# Mutations at the interface of a nanobody and a DUF3811 protein

The target was a DUF3811 domain-containing protein from Photobacterium, possibly represented here by a single domain. Its binding site lay on helices that mixed charged and hydrophobic side chains.

Target sequence: MIKSSTQALEIKSQLEIAEMTKGMPLTDAEKEQVIAETTEKLIAYKARMAEQRQAKIRKKREQKAEEGDSNWSWSNNTYRR

Starting nanobody: QVQLQESGGGLVQAGGSLRLSCTYSGQTSSLQAVGWFRQAPGKERETVATINLILGTAQYADAVKGRFTISRDNAKDTVYLEMNSLKPEDTAVYYCASLRRGRRSLEVGNWGQGTQVTVSS

All structures and binding changes were computed, not measured in the laboratory. Residues were numbered sequentially along each chain, without an antibody numbering scheme. Each candidate was made from, and compared with, the best design so far, called the reference.

## L55K/S105N

The binder's Leu55, in CDR2, packed against target Glu10, Lys41, Leu42 and Tyr45, while Ser105, in CDR3, grazed Glu16. Relative to the reference, L55K/S105N was predicted to bind far more weakly. No reliable pose emerged. Placing a positive charge in a largely hydrophobic patch beside target Lys41 was a plausible cause, although neither mutation was tested alone.

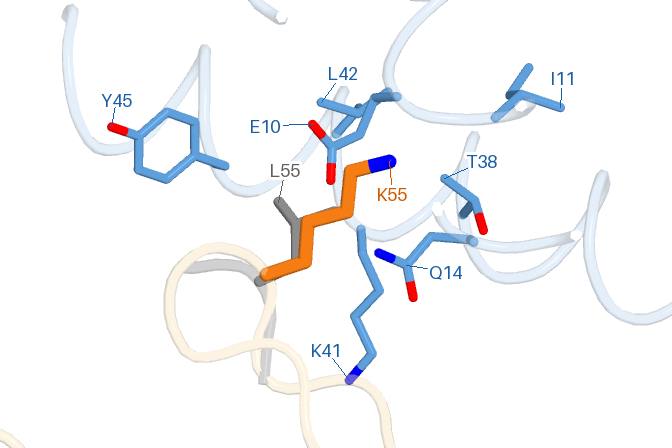
L55K laid onto the earlier design's pose near target Glu10, Lys41, Leu42 and Tyr45, with the old side chain gray, the new one orange and target residues blue. Throughout, dashed lines are the polar contacts of just the one model drawn; the text counts only contacts that most of the models share.

## R101E/L106S

In the binder's CDR3, Arg101 formed a salt bridge with target Glu16 and a hydrogen bond with Ser13, despite lying near the like-charged Lys12. Its neighbor in the loop, Leu106, packed on target Ile17 and made a backbone hydrogen bond to Glu16. This candidate was predicted to bind less tightly than the reference. Glu101 held no steady contact, and Ser106 only brushed target Met20. Charge reversal, lost hydrophobic bulk or both could have been responsible.

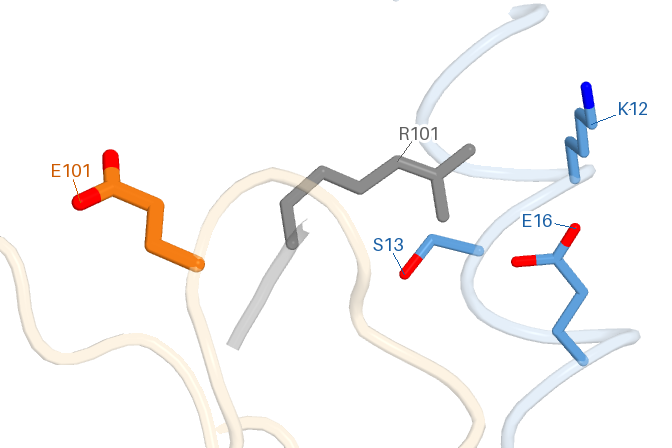
R101E beside target Lys12, Ser13 and Glu16.

## S105L

The binder's Ser105 lay at the edge of the interface, scarcely reaching target Glu16. Following S105L, the complex showed essentially unchanged predicted binding. Leucine packed on Glu16, but a greasy side chain probably gained little from an exposed acidic partner.

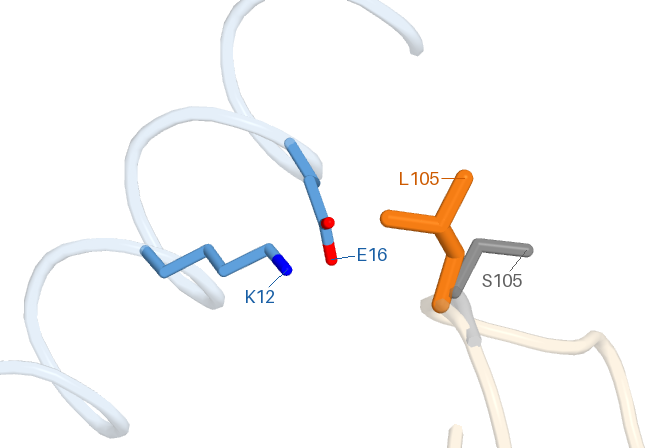
S105L beside target Lys12 and Glu16.

## L99W

Leu99, in the binder's CDR3, rested on target Met20. Given L99W, the model expected diminished binding. Tryptophan still packed on Met20, while binder Arg101 gained a salt bridge to target Glu10 and Leu106 reached Ser13. These contacts did not explain the loss, though the large ring may have displaced the loop.

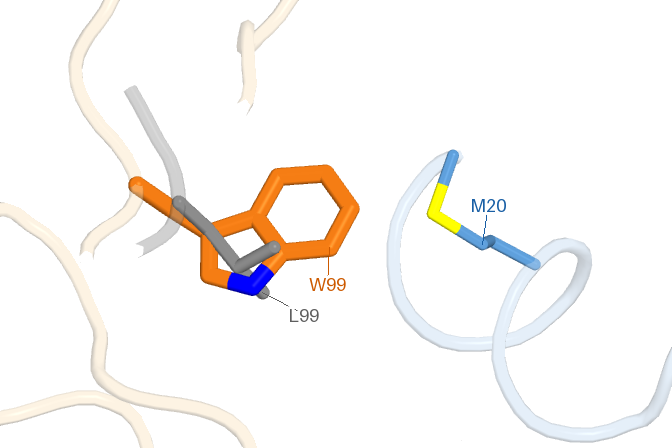
L99W beside target Met20.

## I54V

Ile54, in the binder's CDR2, packed on target Tyr45. The I54V variant showed about the same predicted binding as the reference. Valine kept that contact, suggesting that the extra carbon of isoleucine contributed little.

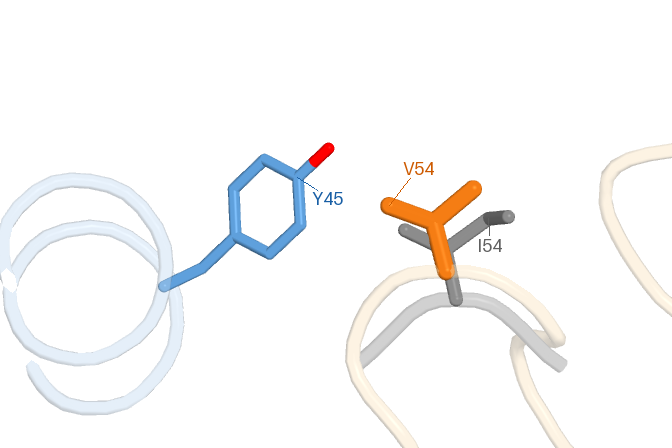
I54V beside target Tyr45.

## L106I

The binder's Leu106 touched target Ile17 and hydrogen-bonded to Glu16 through its backbone. L106I was flagged as probably tighter than the reference and was carried forward. Isoleucine retained the hydrogen bond and packed against target Ser13, Glu16 and Ile17. Because it branches closer to the backbone, it may have fitted this stretch of helix more closely without giving up hydrophobic bulk.

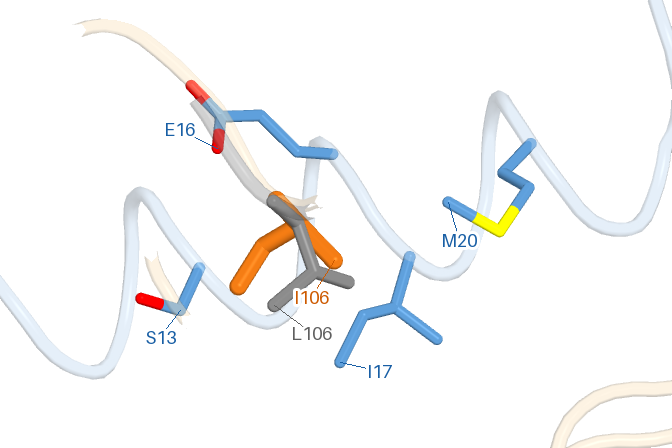
L106I beside target Ser13, Glu16, Ile17 and Met20.

## L99P/I106A

In the new reference, binder Leu99 packed on target Ile17 and Met20, and Ile106 covered Ser13, Glu16 and Ile17. Against that design, predicted binding for L99P/I106A was much weaker. The model found no dependable pose. Both mutations reduced the hydrophobic surface facing Ile17, and proline may also have distorted CDR3, but their effects could not be separated.

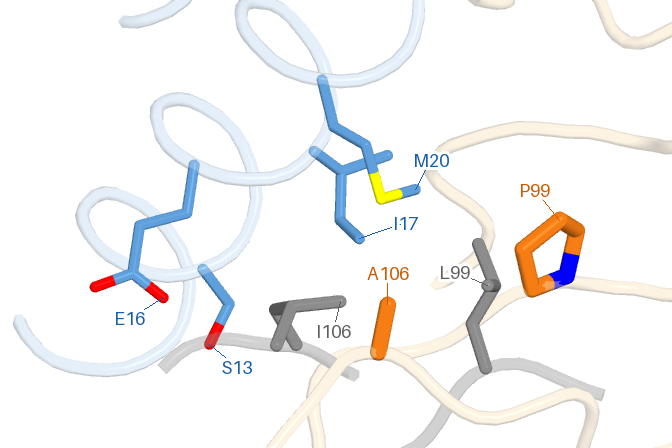
L99P/I106A beside target Ser13, Glu16, Ile17 and Met20.

## T50S/L99G

Thr50, in the binder's CDR2, packed on target Ile17 and hydrogen-bonded to Thr21, while Leu99 contacted Ile17 and Met20. This candidate was expected to bind far less tightly than the reference. Its placement on the target was uncertain. Serine preserved a hydroxyl but lacked threonine's methyl group, and glycine removed a side chain altogether, so together they probably left Ile17 and Met20 poorly covered.

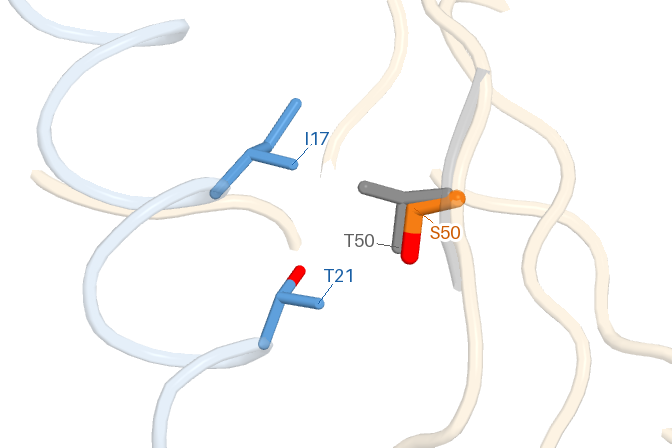
T50S laid onto the earlier design's pose near target Ile17 and Thr21.

## Q32K/T57I

Gln32, in the binder's CDR1, made only glancing contact with target Glu10. In CDR2, Thr57 hydrogen-bonded to target Gln14 and packed on Glu37 and Lys41. Following Q32K/T57I, the complex showed improved predicted binding, and this candidate became the reference.

Lys32 formed a salt bridge with target Glu10, and Ile57 traded the hydrogen bond for packing across Gln14, Glu37, Thr38 and Lys41. Binder Asn52 lost its hydrogen bond to Glu10 and its packing on Gln14, and Leu55 no longer touched Glu10. The charge pair and the broader packing, presumably on the carbon portions of those polar side chains, apparently outweighed these losses. Neither mutation could be credited alone.

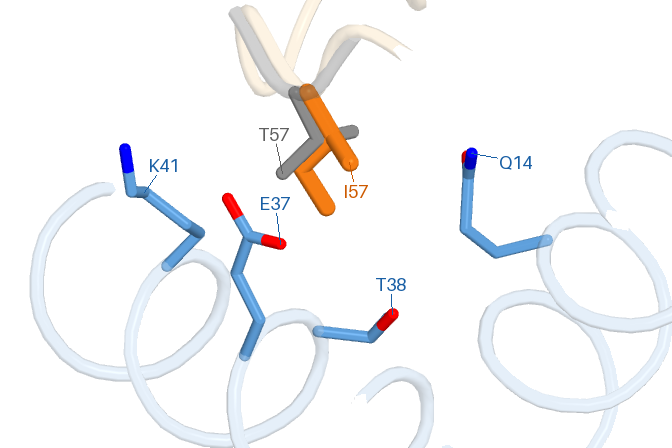
T57I beside target Gln14, Glu37, Thr38 and Lys41.

## Q59W

Gln59, in the binder's CDR2, lay against target Ala18 and Thr21. With Q59W, the model expected binding to decline. Tryptophan kept those contacts, reached Ile17 and Val34, and hydrogen-bonded to Gln14. Binder Asn52 shifted its hydrogen bond from target Gln14 to Glu10, and Leu55 touched Glu10 again. The richer contacts did not account for the result, although the bulky ring may have disturbed the fit of CDR2.

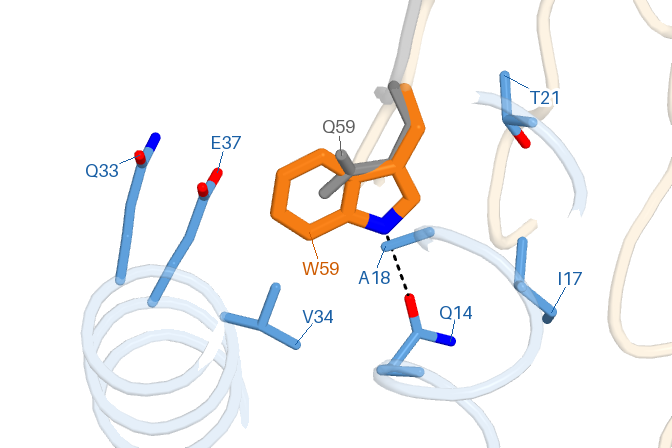
Q59W beside target Gln14, Ile17, Ala18, Thr21 and Val34.

## I54Q/R104G

Binder Ile54 rested on target Tyr45, whereas Arg104, in CDR3, merely skimmed Lys12 and Glu16. The I54Q/R104G variant showed no clear change in predicted binding. Gln54 packed on Tyr45 and added a hydrogen bond to it, while Gly104 remained marginal. Both positions seemed tolerant, perhaps because a hydrogen bond at an exposed edge largely replaces one made to water.

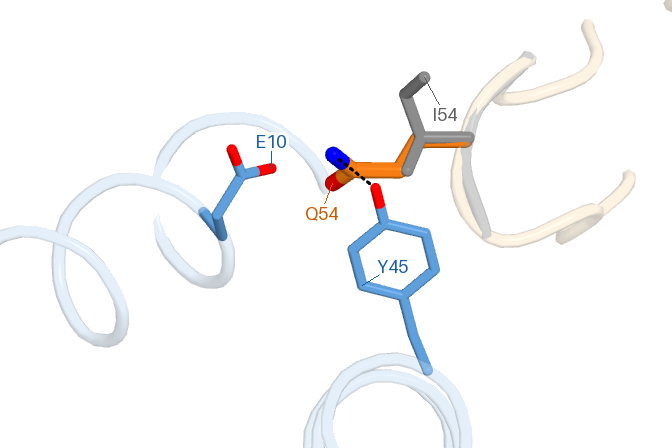
I54Q beside target Glu10 and Tyr45.

## T50R

The binder's Thr50 combined packing on target Ile17 with a hydrogen bond to Thr21. T50R was flagged as probably binding far more loosely than the reference. No credible pose was obtained. A long, charged side chain was likely hard to accommodate where compact threonine had suited both a hydrophobic and a polar neighbor.

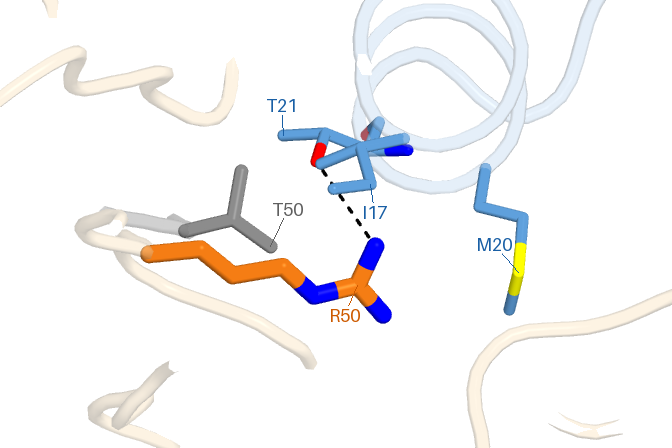
T50R beside target Ile17, Met20 and Thr21.

## S105R

Binder Ser105 made only slight contact with target Glu16. S105R and the reference were equivalent in predicted binding. Arginine formed no salt bridge with Glu16 and still only grazed it, although binder Arg104 gained a backbone hydrogen bond to target Lys12. The new charge probably remained mostly in solvent.

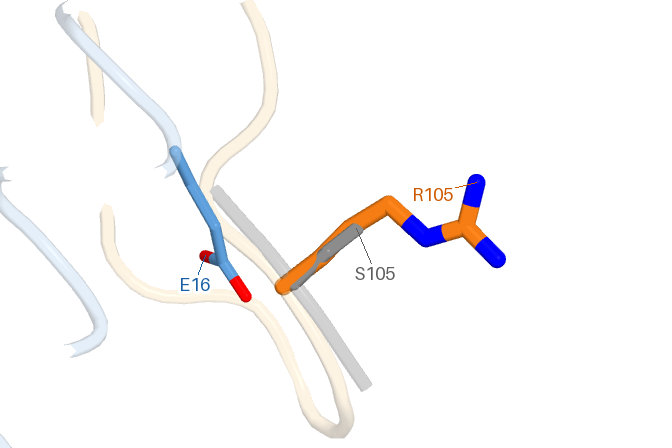
S105R beside target Glu16.

## A33F

Ala33, in the binder's CDR1, just reached target Ile17. This candidate was predicted to bind about as tightly as the reference. Phenylalanine packed on target Ser13 and Ile17, and binder Arg101 gained packing on Lys12. However, the binder's framework residue Thr47 lost its hydrogen bond to the backbone of target Met20, so gains and losses may have cancelled.

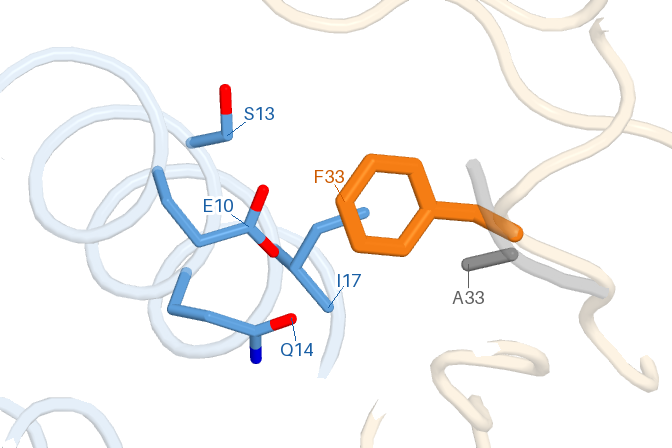
A33F beside target Glu10, Ser13, Gln14 and Ile17.

## I54Q/S105R

This candidate combined mutations of binder Ile54, which contacted target Tyr45, and Ser105, which brushed Glu16. Following I54Q/S105R, the complex showed much the same predicted binding. Gln54 packed on Tyr45, this time without a hydrogen bond, and Arg105 skimmed Lys12 and Glu16. Binder Arg101 moved its salt bridge from target Glu16 to Glu10 and away from Lys12, while Arg104 made a backbone hydrogen bond to Lys12. These alternative polar arrangements appeared to be of similar value.

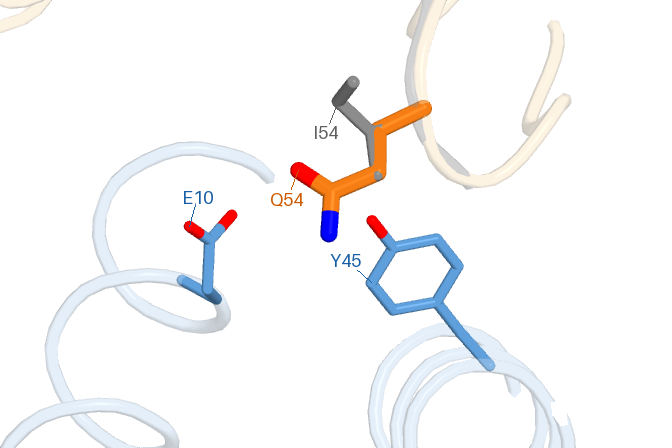
I54Q beside target Glu10 and Tyr45.

## R104L

The binder's Arg104 lay at the margin of target Lys12 and Glu16. Given R104L, the model expected essentially unaltered binding. Leucine was equally peripheral, as glycine had been, suggesting that this side chain contributed little.

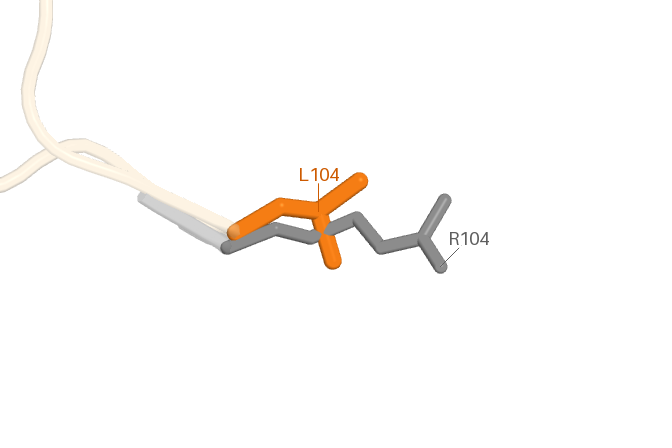
R104L, with no target residue close enough to be drawn.

## The design carrying Q32K/T57I/L106I

The best design carried L106I together with Q32K/T57I. Its interface was modelled with confidence, and its predicted binding was far stronger than that of the starting nanobody.

Final sequence: QVQLQESGGGLVQAGGSLRLSCTYSGQTSSLKAVGWFRQAPGKERETVATINLILGIAQYADAVKGRFTISRDNAKDTVYLEMNSLKPEDTAVYYCASLRRGRRSIEVGNWGQGTQVTVSS

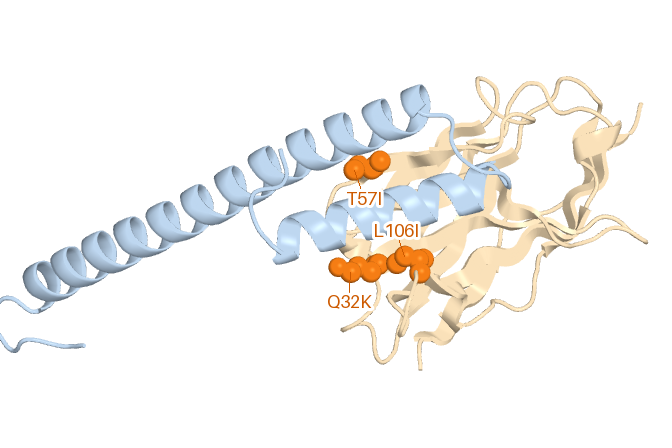
The whole final complex, with the target pale blue, the binder pale orange and the side chains changed by Q32K/T57I/L106I as orange spheres.

## What the predictions favored

The predictions favored close coverage of target Ile17, Met20 and Thr21 by modestly sized side chains. On the binder, this meant isoleucine at 106, leucine at 99 and threonine at 50, supported by Thr47 and Gln59. Aliphatic Leu55 and Ile57 covered the second patch, around target Thr38, Lys41, Leu42 and Tyr45. Positive charges at binder positions 32 and 101 complemented target Glu10 and Glu16, although the evidence for 32, 55, 57 and 101 came only from paired mutations.

Binder positions 54, 104 and 105 tolerated varied chemistry, and 33 accepted an aromatic ring, all without predicted benefit. The predictions argued against arginine at 50 and tryptophan at 59 or 99. Less directly, they disfavored lysine at 55, an acid at 101, and small residues or proline in place of the hydrophobic CDR3 side chains. Shape and charge suited to the local surface appeared to matter more than simply adding contacts.